The starting design was an antibody Fv modelled against a bacterial acyl carrier protein. Its heavy-chain CDR3 lay across the target's strands, heavy CDR1 met a short helix and the adjoining loop, and the light chain ran along the N-terminal strand. All structures and binding effects described here were inferred by computation, not observed in experiments.

Target sequence: MSKKIFKTIELHGSKSGEISLCNLSNPYGIGSSDILSIGVALKKESGIDWKVHIPYENLKDLITALQEIEKNNT

Starting design: VH: QVQLVQSGAEVKKPGSSVKVSCKASGYNFDRFAYSWVRQAPGQGLEWIGGIDLEDDVINYNAKFQGRVTITVDKSTTTAYMELSSLRSEDTAVYFCARLHPFADFTLMAVWGQGTTVTVSS VL: DIQMTQSPSSLSASVGDRVTITCKASQSIGIYLAWYQQKPGKAPKFLIYAADNRYSGVPDRFSGSGSGTDFTLTISSLQPEDFATYFCQQTYDNPPTFGQGTKLEIK

Modelled complex:
Amino acid sequence: MSKKIFKTIELHGSKSGEISLCNLSNPYGIGSSDILSIGVALKKESGIDWKVHIPYENLKDLITALQEIEKNNT
Amino acid sequence: QVQLVQSGAEVKKPGSSVKVSCKASGYNFDRFAYSWVRQAPGQGLEWIGGIDLEDDVINYNAKFQGRVTITVDKSTTTAYMELSSLRSEDTAVYFCARLHPFADFTLMAVWGQGTTVTVSS
Amino acid sequence: DIQMTQSPSSLSASVGDRVTITCKASQSIGIYLAWYQQKPGKAPKFLIYAADNRYSGVPDRFSGSGSGTDFTLTISSLQPEDFATYFCQQTYDNPPTFGQGTKLEIK
């Protein structure tokens, strides 16, 4: 498994919190498809507290849902 | 505050070994990855290898495979790099670095102060 | 191994100048390039990741750009504390490799 960071975003309202967007290669063994990993650190100096893996096949639907959420809440 | 404090300068003879320590301060030592990088006088930076304590992975630059060993002592939150069969071209400053989370041995966010290793007869 | 070649090897500039340092990869590395600053006798300091993302606490005058094989670090208004050597690092493949460095001297 290898990891490549696309982006980090400061976690709003935190002193040093961070959201990380990362590509994982071979996440389930050699030959497994790449996956998006989203990590959250409440304090980045203390490491990632939570992470979730999102198959890229779900990315379009997730983006659509998040855009609707933003429109309705901002 | 995260700090990496390295052991002191070393003078070694060709054919011997050196073991450099890197003491990490702060919490969650075993949630991070650590890399070792060296810099010969007047030259650039060279990655030696690293250890990812979260994923339990060790990776070495093939150039050093067979004569470098990276270990950790979790009880003292200390990483070690041992280089054997020293040659004069191994004369360099050796740095440890803690990686940014999710980095694949690359994004070296916190650095130790460096340890000068001199190999001479 | 992926070779990283920086240009120029050194340059001199005045406070307030805009300076540009380039880095070229021996093969495509996508956006997976980092920049570091190193002052004499000190460890490197992390500046930029994924070609154009500033690390936390890095001043706005530092910016990165590029993709594929050609990358640029720009300092928009040079300050006295920016006297240093700058290194690029490919973060695409193992082993991660660094450029040879660009020494920036203040006139």

Binder residues carry H: or L: for the heavy or light chain, and target residues have no prefix. Numbering is sequential along each chain.

The first variant combined P to K at position H:101 with T to E at position L:91, and was predicted to bind far worse than the start. H:P101 had rested against I48, while L:T91 only grazed K4. The variant could not be placed reliably, and neither new charge could be blamed alone.

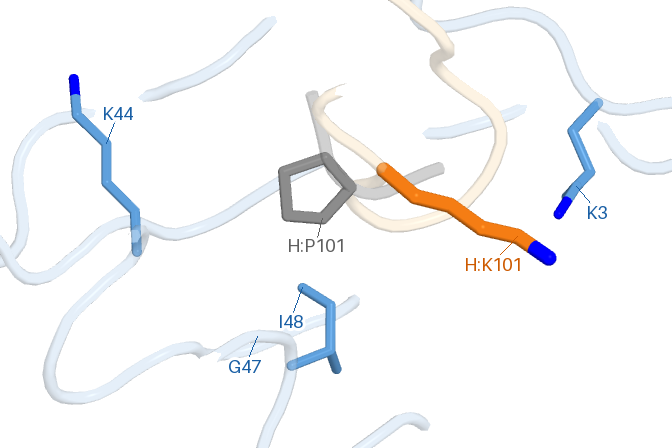
P to K at position H:101, overlaid on the earlier pose near K3, K44, G47 and I48, with the old side chain gray, the new one orange and target residues blue. The close-ups each come from a single predicted structure, whose polar contacts are dashed; the text counts only contacts that most of the models share.

Changing Y to I at position L:32 lowered predicted affinity. The tyrosine had packed against K4, and the isoleucine variant found no dependable pose. A flat ring may support the lysine's long side chain better than a small branched group does.

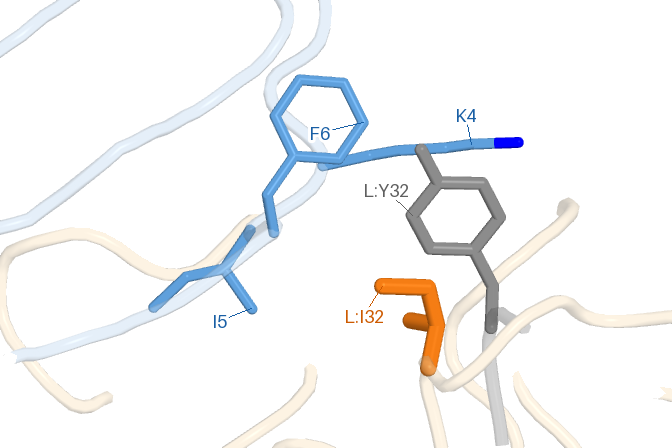
Y to I at position L:32, beside K4, I5 and F6.

Together, F to D at position H:102 and D to S at position L:52 outperformed the start in silico and became the running best. The phenylalanine had contacted I5, S20, C22, G39 and K51. The aspartate formed salt bridges with K3 and K51 and packed against C22 and I48, suggesting that this lysine-flanked site suits an acid. Position L:52 made no lasting contact either way, though this variant could not separate the two mutations.

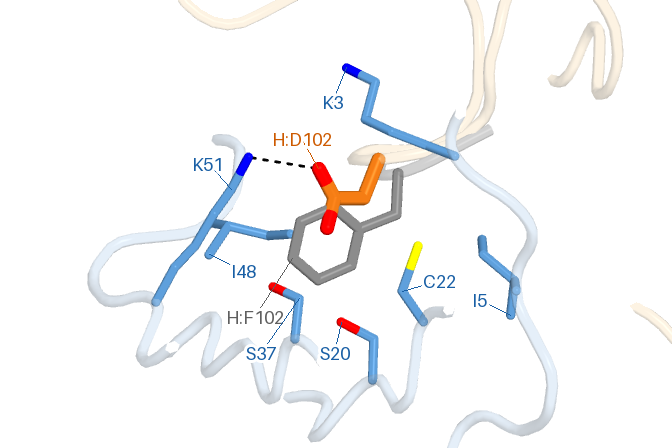
F to D at position H:102, among K3, I5, S20, C22, I48 and K51.

With R to K at position H:31, predicted affinity was essentially unchanged, and the mutation was not kept. The arginine's salt bridge to D49 gave way to a hydrogen bond from lysine to the I48 backbone, apparently an even trade.

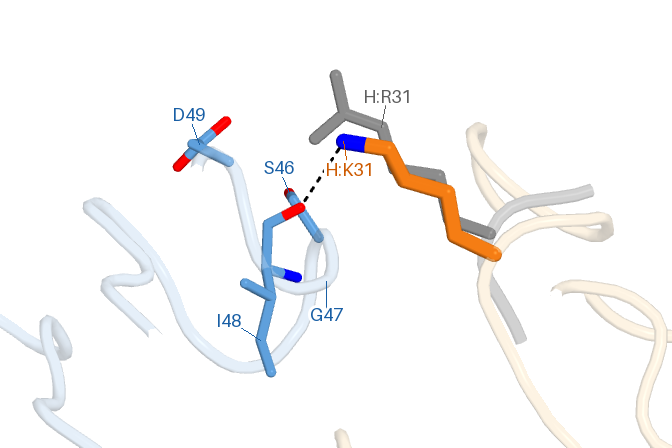
R to K at position H:31, near S46, G47, I48 and D49.

A variant pairing D to M at position H:104 with N to Y at position L:53 was expected to reduce affinity sharply. H:D104 had lain against S2 and K3, hydrogen bonding to the K3 backbone, and L:N53 had bonded to K7. Both small polar groups became bulkier and more hydrophobic, but without a trustworthy pose the cause remained open.

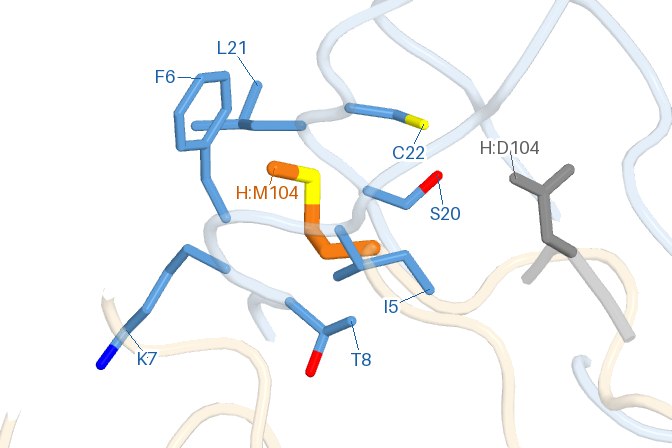
D to M at position H:104, overlaid on the earlier pose, with I5 to T8 and S20 to C22 drawn.

The mutation F to E at position H:32 underperformed the running best by a wide margin in silico. This CDR1 ring had covered S46 and G47 at the end of the helix, and no reliable pose emerged without it. Glutamate probably covers that surface poorly and may repel the nearby E45.

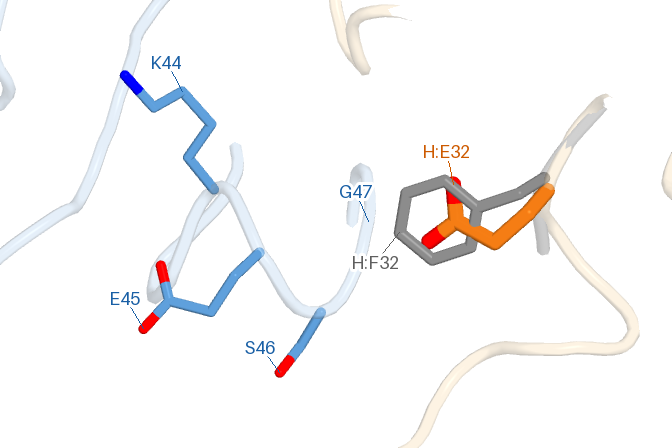
F to E at position H:32, overlaid on the earlier pose beside K44, E45, S46 and G47.

The variant with Y to W at position L:32 was predicted to bind better and became the running best. Where tyrosine reached only K4, the larger indole spread across K4, I5 and F6. This broader coverage of the strand seemingly outweighed the loss of L:Y49 packing against T8 and of the L:N53 bond to K7.

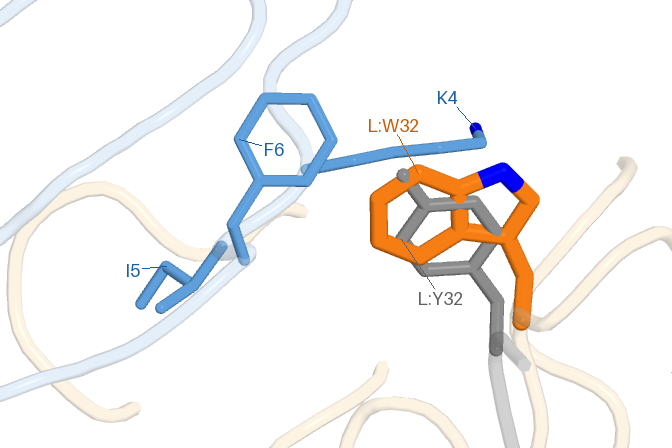
Y to W at position L:32, beside K4, I5 and F6.

In the framework, Y to I at position L:49 gave lower predicted affinity. Isoleucine kept contact with I5 and K7 and added F6, but could not replace the tyrosine's hydrogen bonds to T8 and its backbone. Heavy-chain salt bridges to D49, K3 and K51 also disappeared, so the cost may have extended beyond the missing hydroxyl.

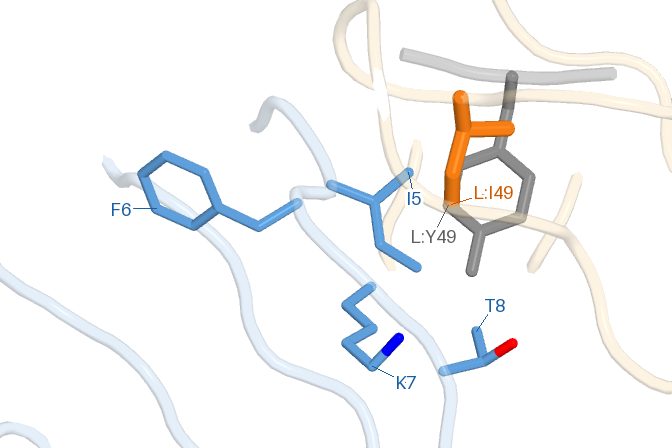
Y to I at position L:49, along I5, F6, K7 and T8.

Changing Y to D at position L:55 made no appreciable difference in silico, and the running best stood. Both side chains only brushed K44, and L:S56 lost its hydrogen bond to that lysine. Placing an acid near a base did not by itself create a salt bridge.

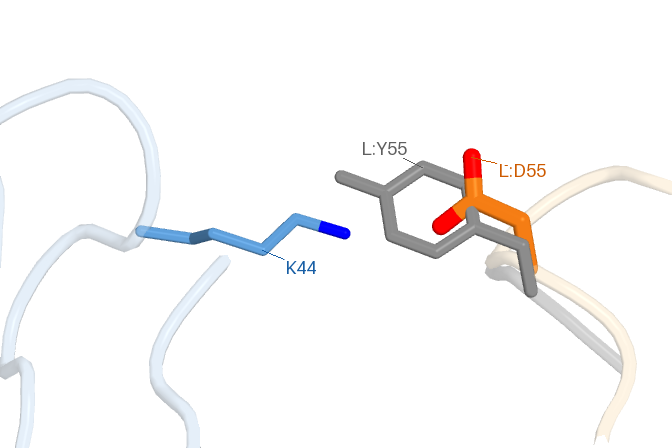
Y to D at position L:55, near K44.

Two CDR3 mutations, P to F at position H:101 and D to H at position H:104, were together predicted to bind worse. Phenylalanine extended the proline's I48 contact to S20, A41, K44 and G47, while H:D102 lost touch with I48. Histidine stayed against S2 and K3, but exchanged the aspartate's hydrogen bonds to them for one to the M1 backbone. The added packing apparently did not repay these losses, although either mutation could have been responsible.

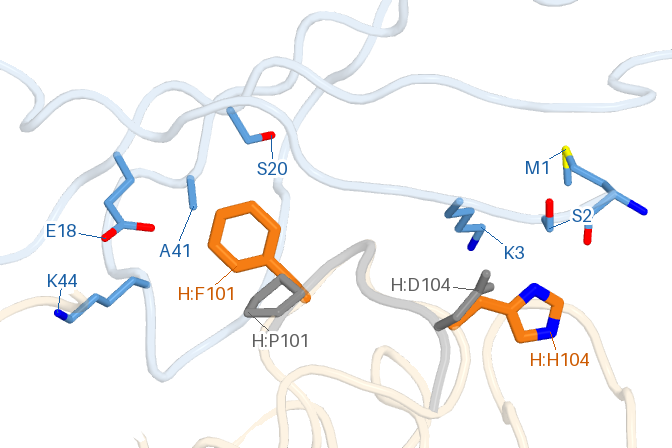
P to F at position H:101 and D to H at position H:104, with M1, S2, K3, S20, A41 and K44.

The mutation R to S at position H:31 was expected to enhance affinity and was carried forward. Arginine had paired with D49 and bonded to the S46 and I48 backbones, whereas serine scarcely reached S46 and G47. However, H:V2 and H:F32 now packed against E45, and H:N28 traded its bond to S46 for a backbone-to-backbone bond with E45. A side chain shorter than arginine or lysine may have let CDR1 settle against the helix.

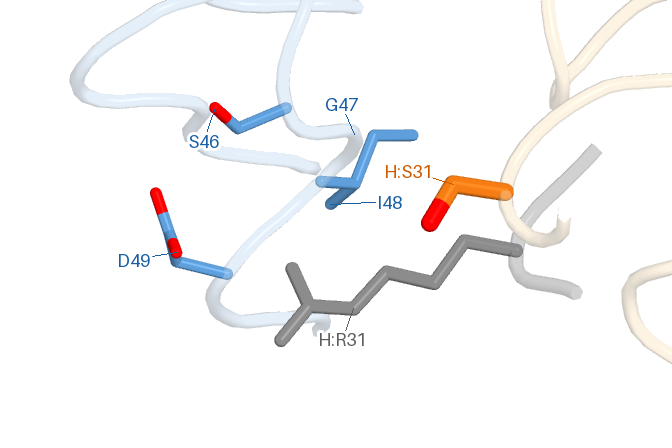
R to S at position H:31, near S46, G47, I48 and D49.

The reversion D to F at position H:102 greatly underperformed in silico. The ring touched K3, C22, S37, I48 and K51, but forfeited the S20 hydrogen bond and K51 salt bridge, and its neighbors H:H100 and H:P101 lost contacts too. Made alone, this mutation supported the aspartate as the source of the earlier paired gain.

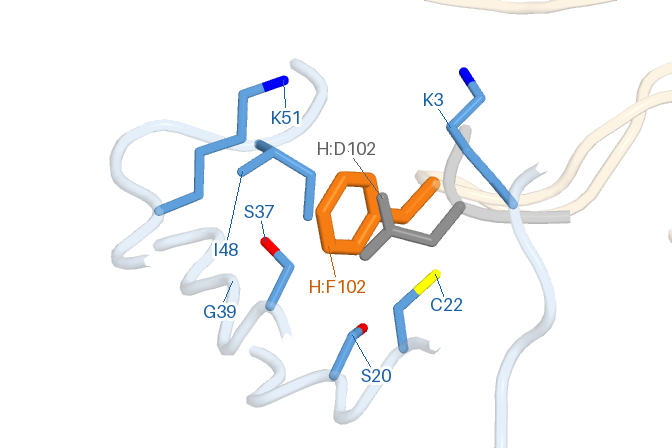
D to F at position H:102, among K3, S20, C22, S37, I48 and K51.

After P to S at position L:95, predicted affinity was much lower. Neither residue held a contact with the target, so direct interactions do not explain the result. The proline may have shaped light CDR3, and distant links from H:N28 and H:R98 to E45 were lost with it.

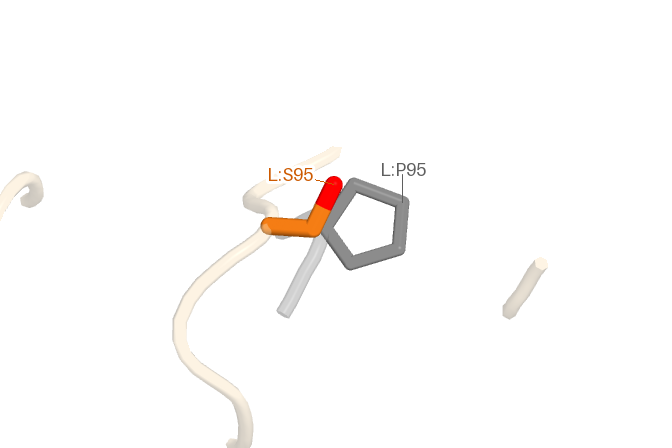
P to S at position L:95, with no target residue close enough to draw.

The variant carrying Y to E at position L:92 was predicted to bind worse. Its backbone still hydrogen bonded to K4, but the ring's packing against that lysine vanished and no salt bridge to K4 replaced it. Here, K4 seemed to favor an aromatic surface over an opposite charge.

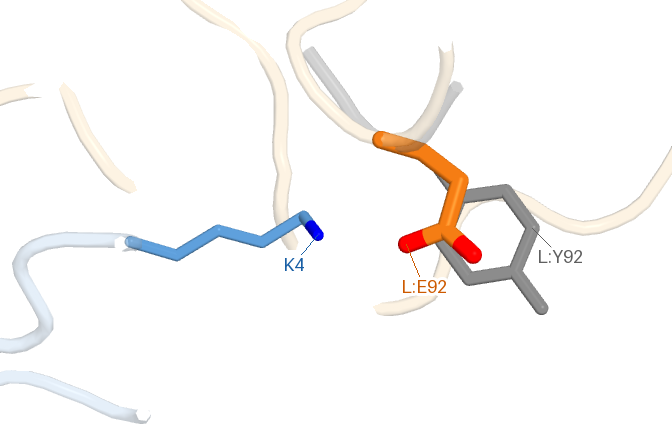
Y to E at position L:92, beside K4.

Reverting W to Y at position L:32 was expected to reduce affinity greatly. Contact shrank from K4, I5 and F6 to K4 alone, and H:N28 and H:R98 lost their links to E45. The order of tryptophan, then tyrosine, then isoleucine was consistent with a preference for a broad aromatic face.

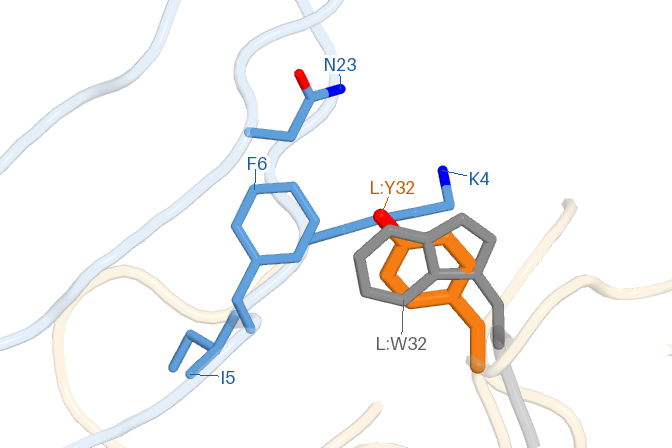
W to Y at position L:32, with K4, I5, F6 and N23.

Changing D to V at position H:55 underperformed severely in silico. By this stage the CDR2 aspartate merely skimmed M1, and valine made no persistent contact, too small a local change to explain the drop. An indirect effect was plausible, since bonds to E45 and the H:P101 backbone bond to K3 disappeared.

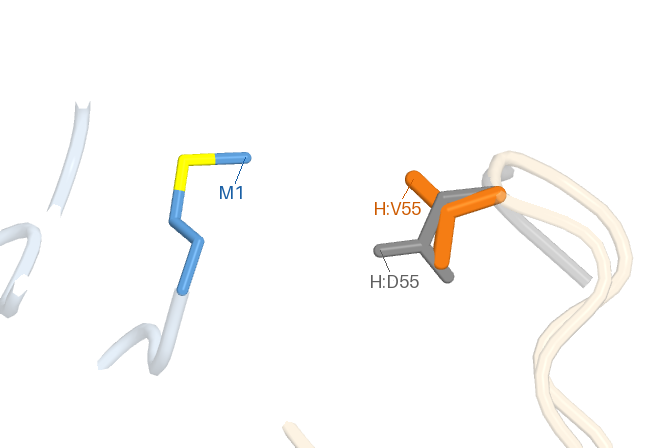
D to V at position H:55, near M1.

With F to N at position H:32, the design was predicted to bind far worse. The phenylalanine had rested on E45 and G47, and the variant had no well-defined pose. Since neutral asparagine fared poorly just as glutamate had, loss of the ring was a likelier common cause than charge.

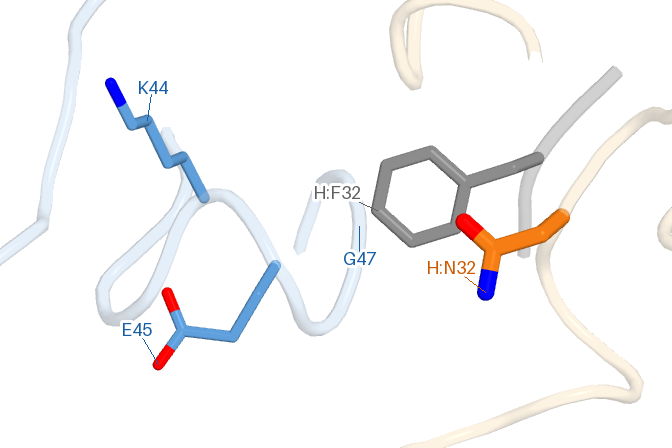
F to N at position H:32, beside K44, E45 and G47.

The best design overall carried R to S at position H:31, F to D at position H:102, Y to W at position L:32 and D to S at position L:52. It was predicted to bind far better than the start, with moderate confidence in its modelled interface.

Final design: VH: QVQLVQSGAEVKKPGSSVKVSCKASGYNFDSFAYSWVRQAPGQGLEWIGGIDLEDDVINYNAKFQGRVTITVDKSTTTAYMELSSLRSEDTAVYFCARLHPDADFTLMAVWGQGTTVTVSS VL: DIQMTQSPSSLSASVGDRVTITCKASQSIGIWLAWYQQKPGKAPKFLIYAASNRYSGVPDRFSGSGSGTDFTLTISSLQPEDFATYFCQQTYDNPPTFGQGTKLEIK

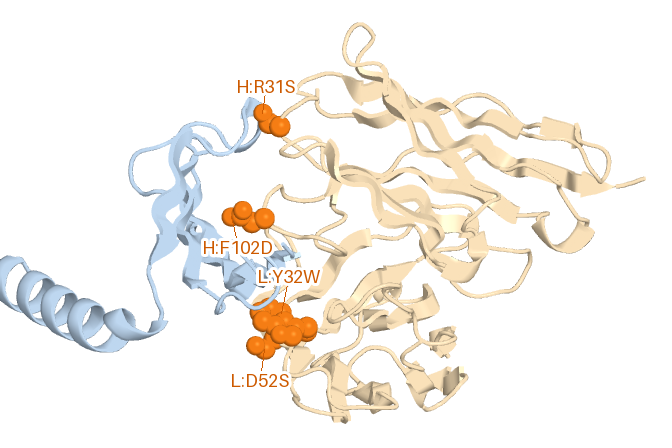
The final complex, with the target pale blue, the binder pale orange and side chains that differ from the start as orange spheres.

For this target, the predictions favored aromatic side chains along the N-terminal strand: L:W32 across K4 to F6, L:Y92 against K4, and L:Y49 hydrogen bonding to T8. Around K3 and K51 they favored acids, most clearly H:D102, accompanied by salt bridges from H:D52 and H:E54. At the helix they favored the ring of H:F32 beside a small H:S31, with H:N28 and H:R98 holding E45.

They argued against replacing those rings with smaller or charged groups, and against added bulk in heavy CDR3, although H:P101 and H:D104 were changed only in paired mutations. They also favored keeping L:P95 and H:D55, which mattered despite making little or no contact with the target.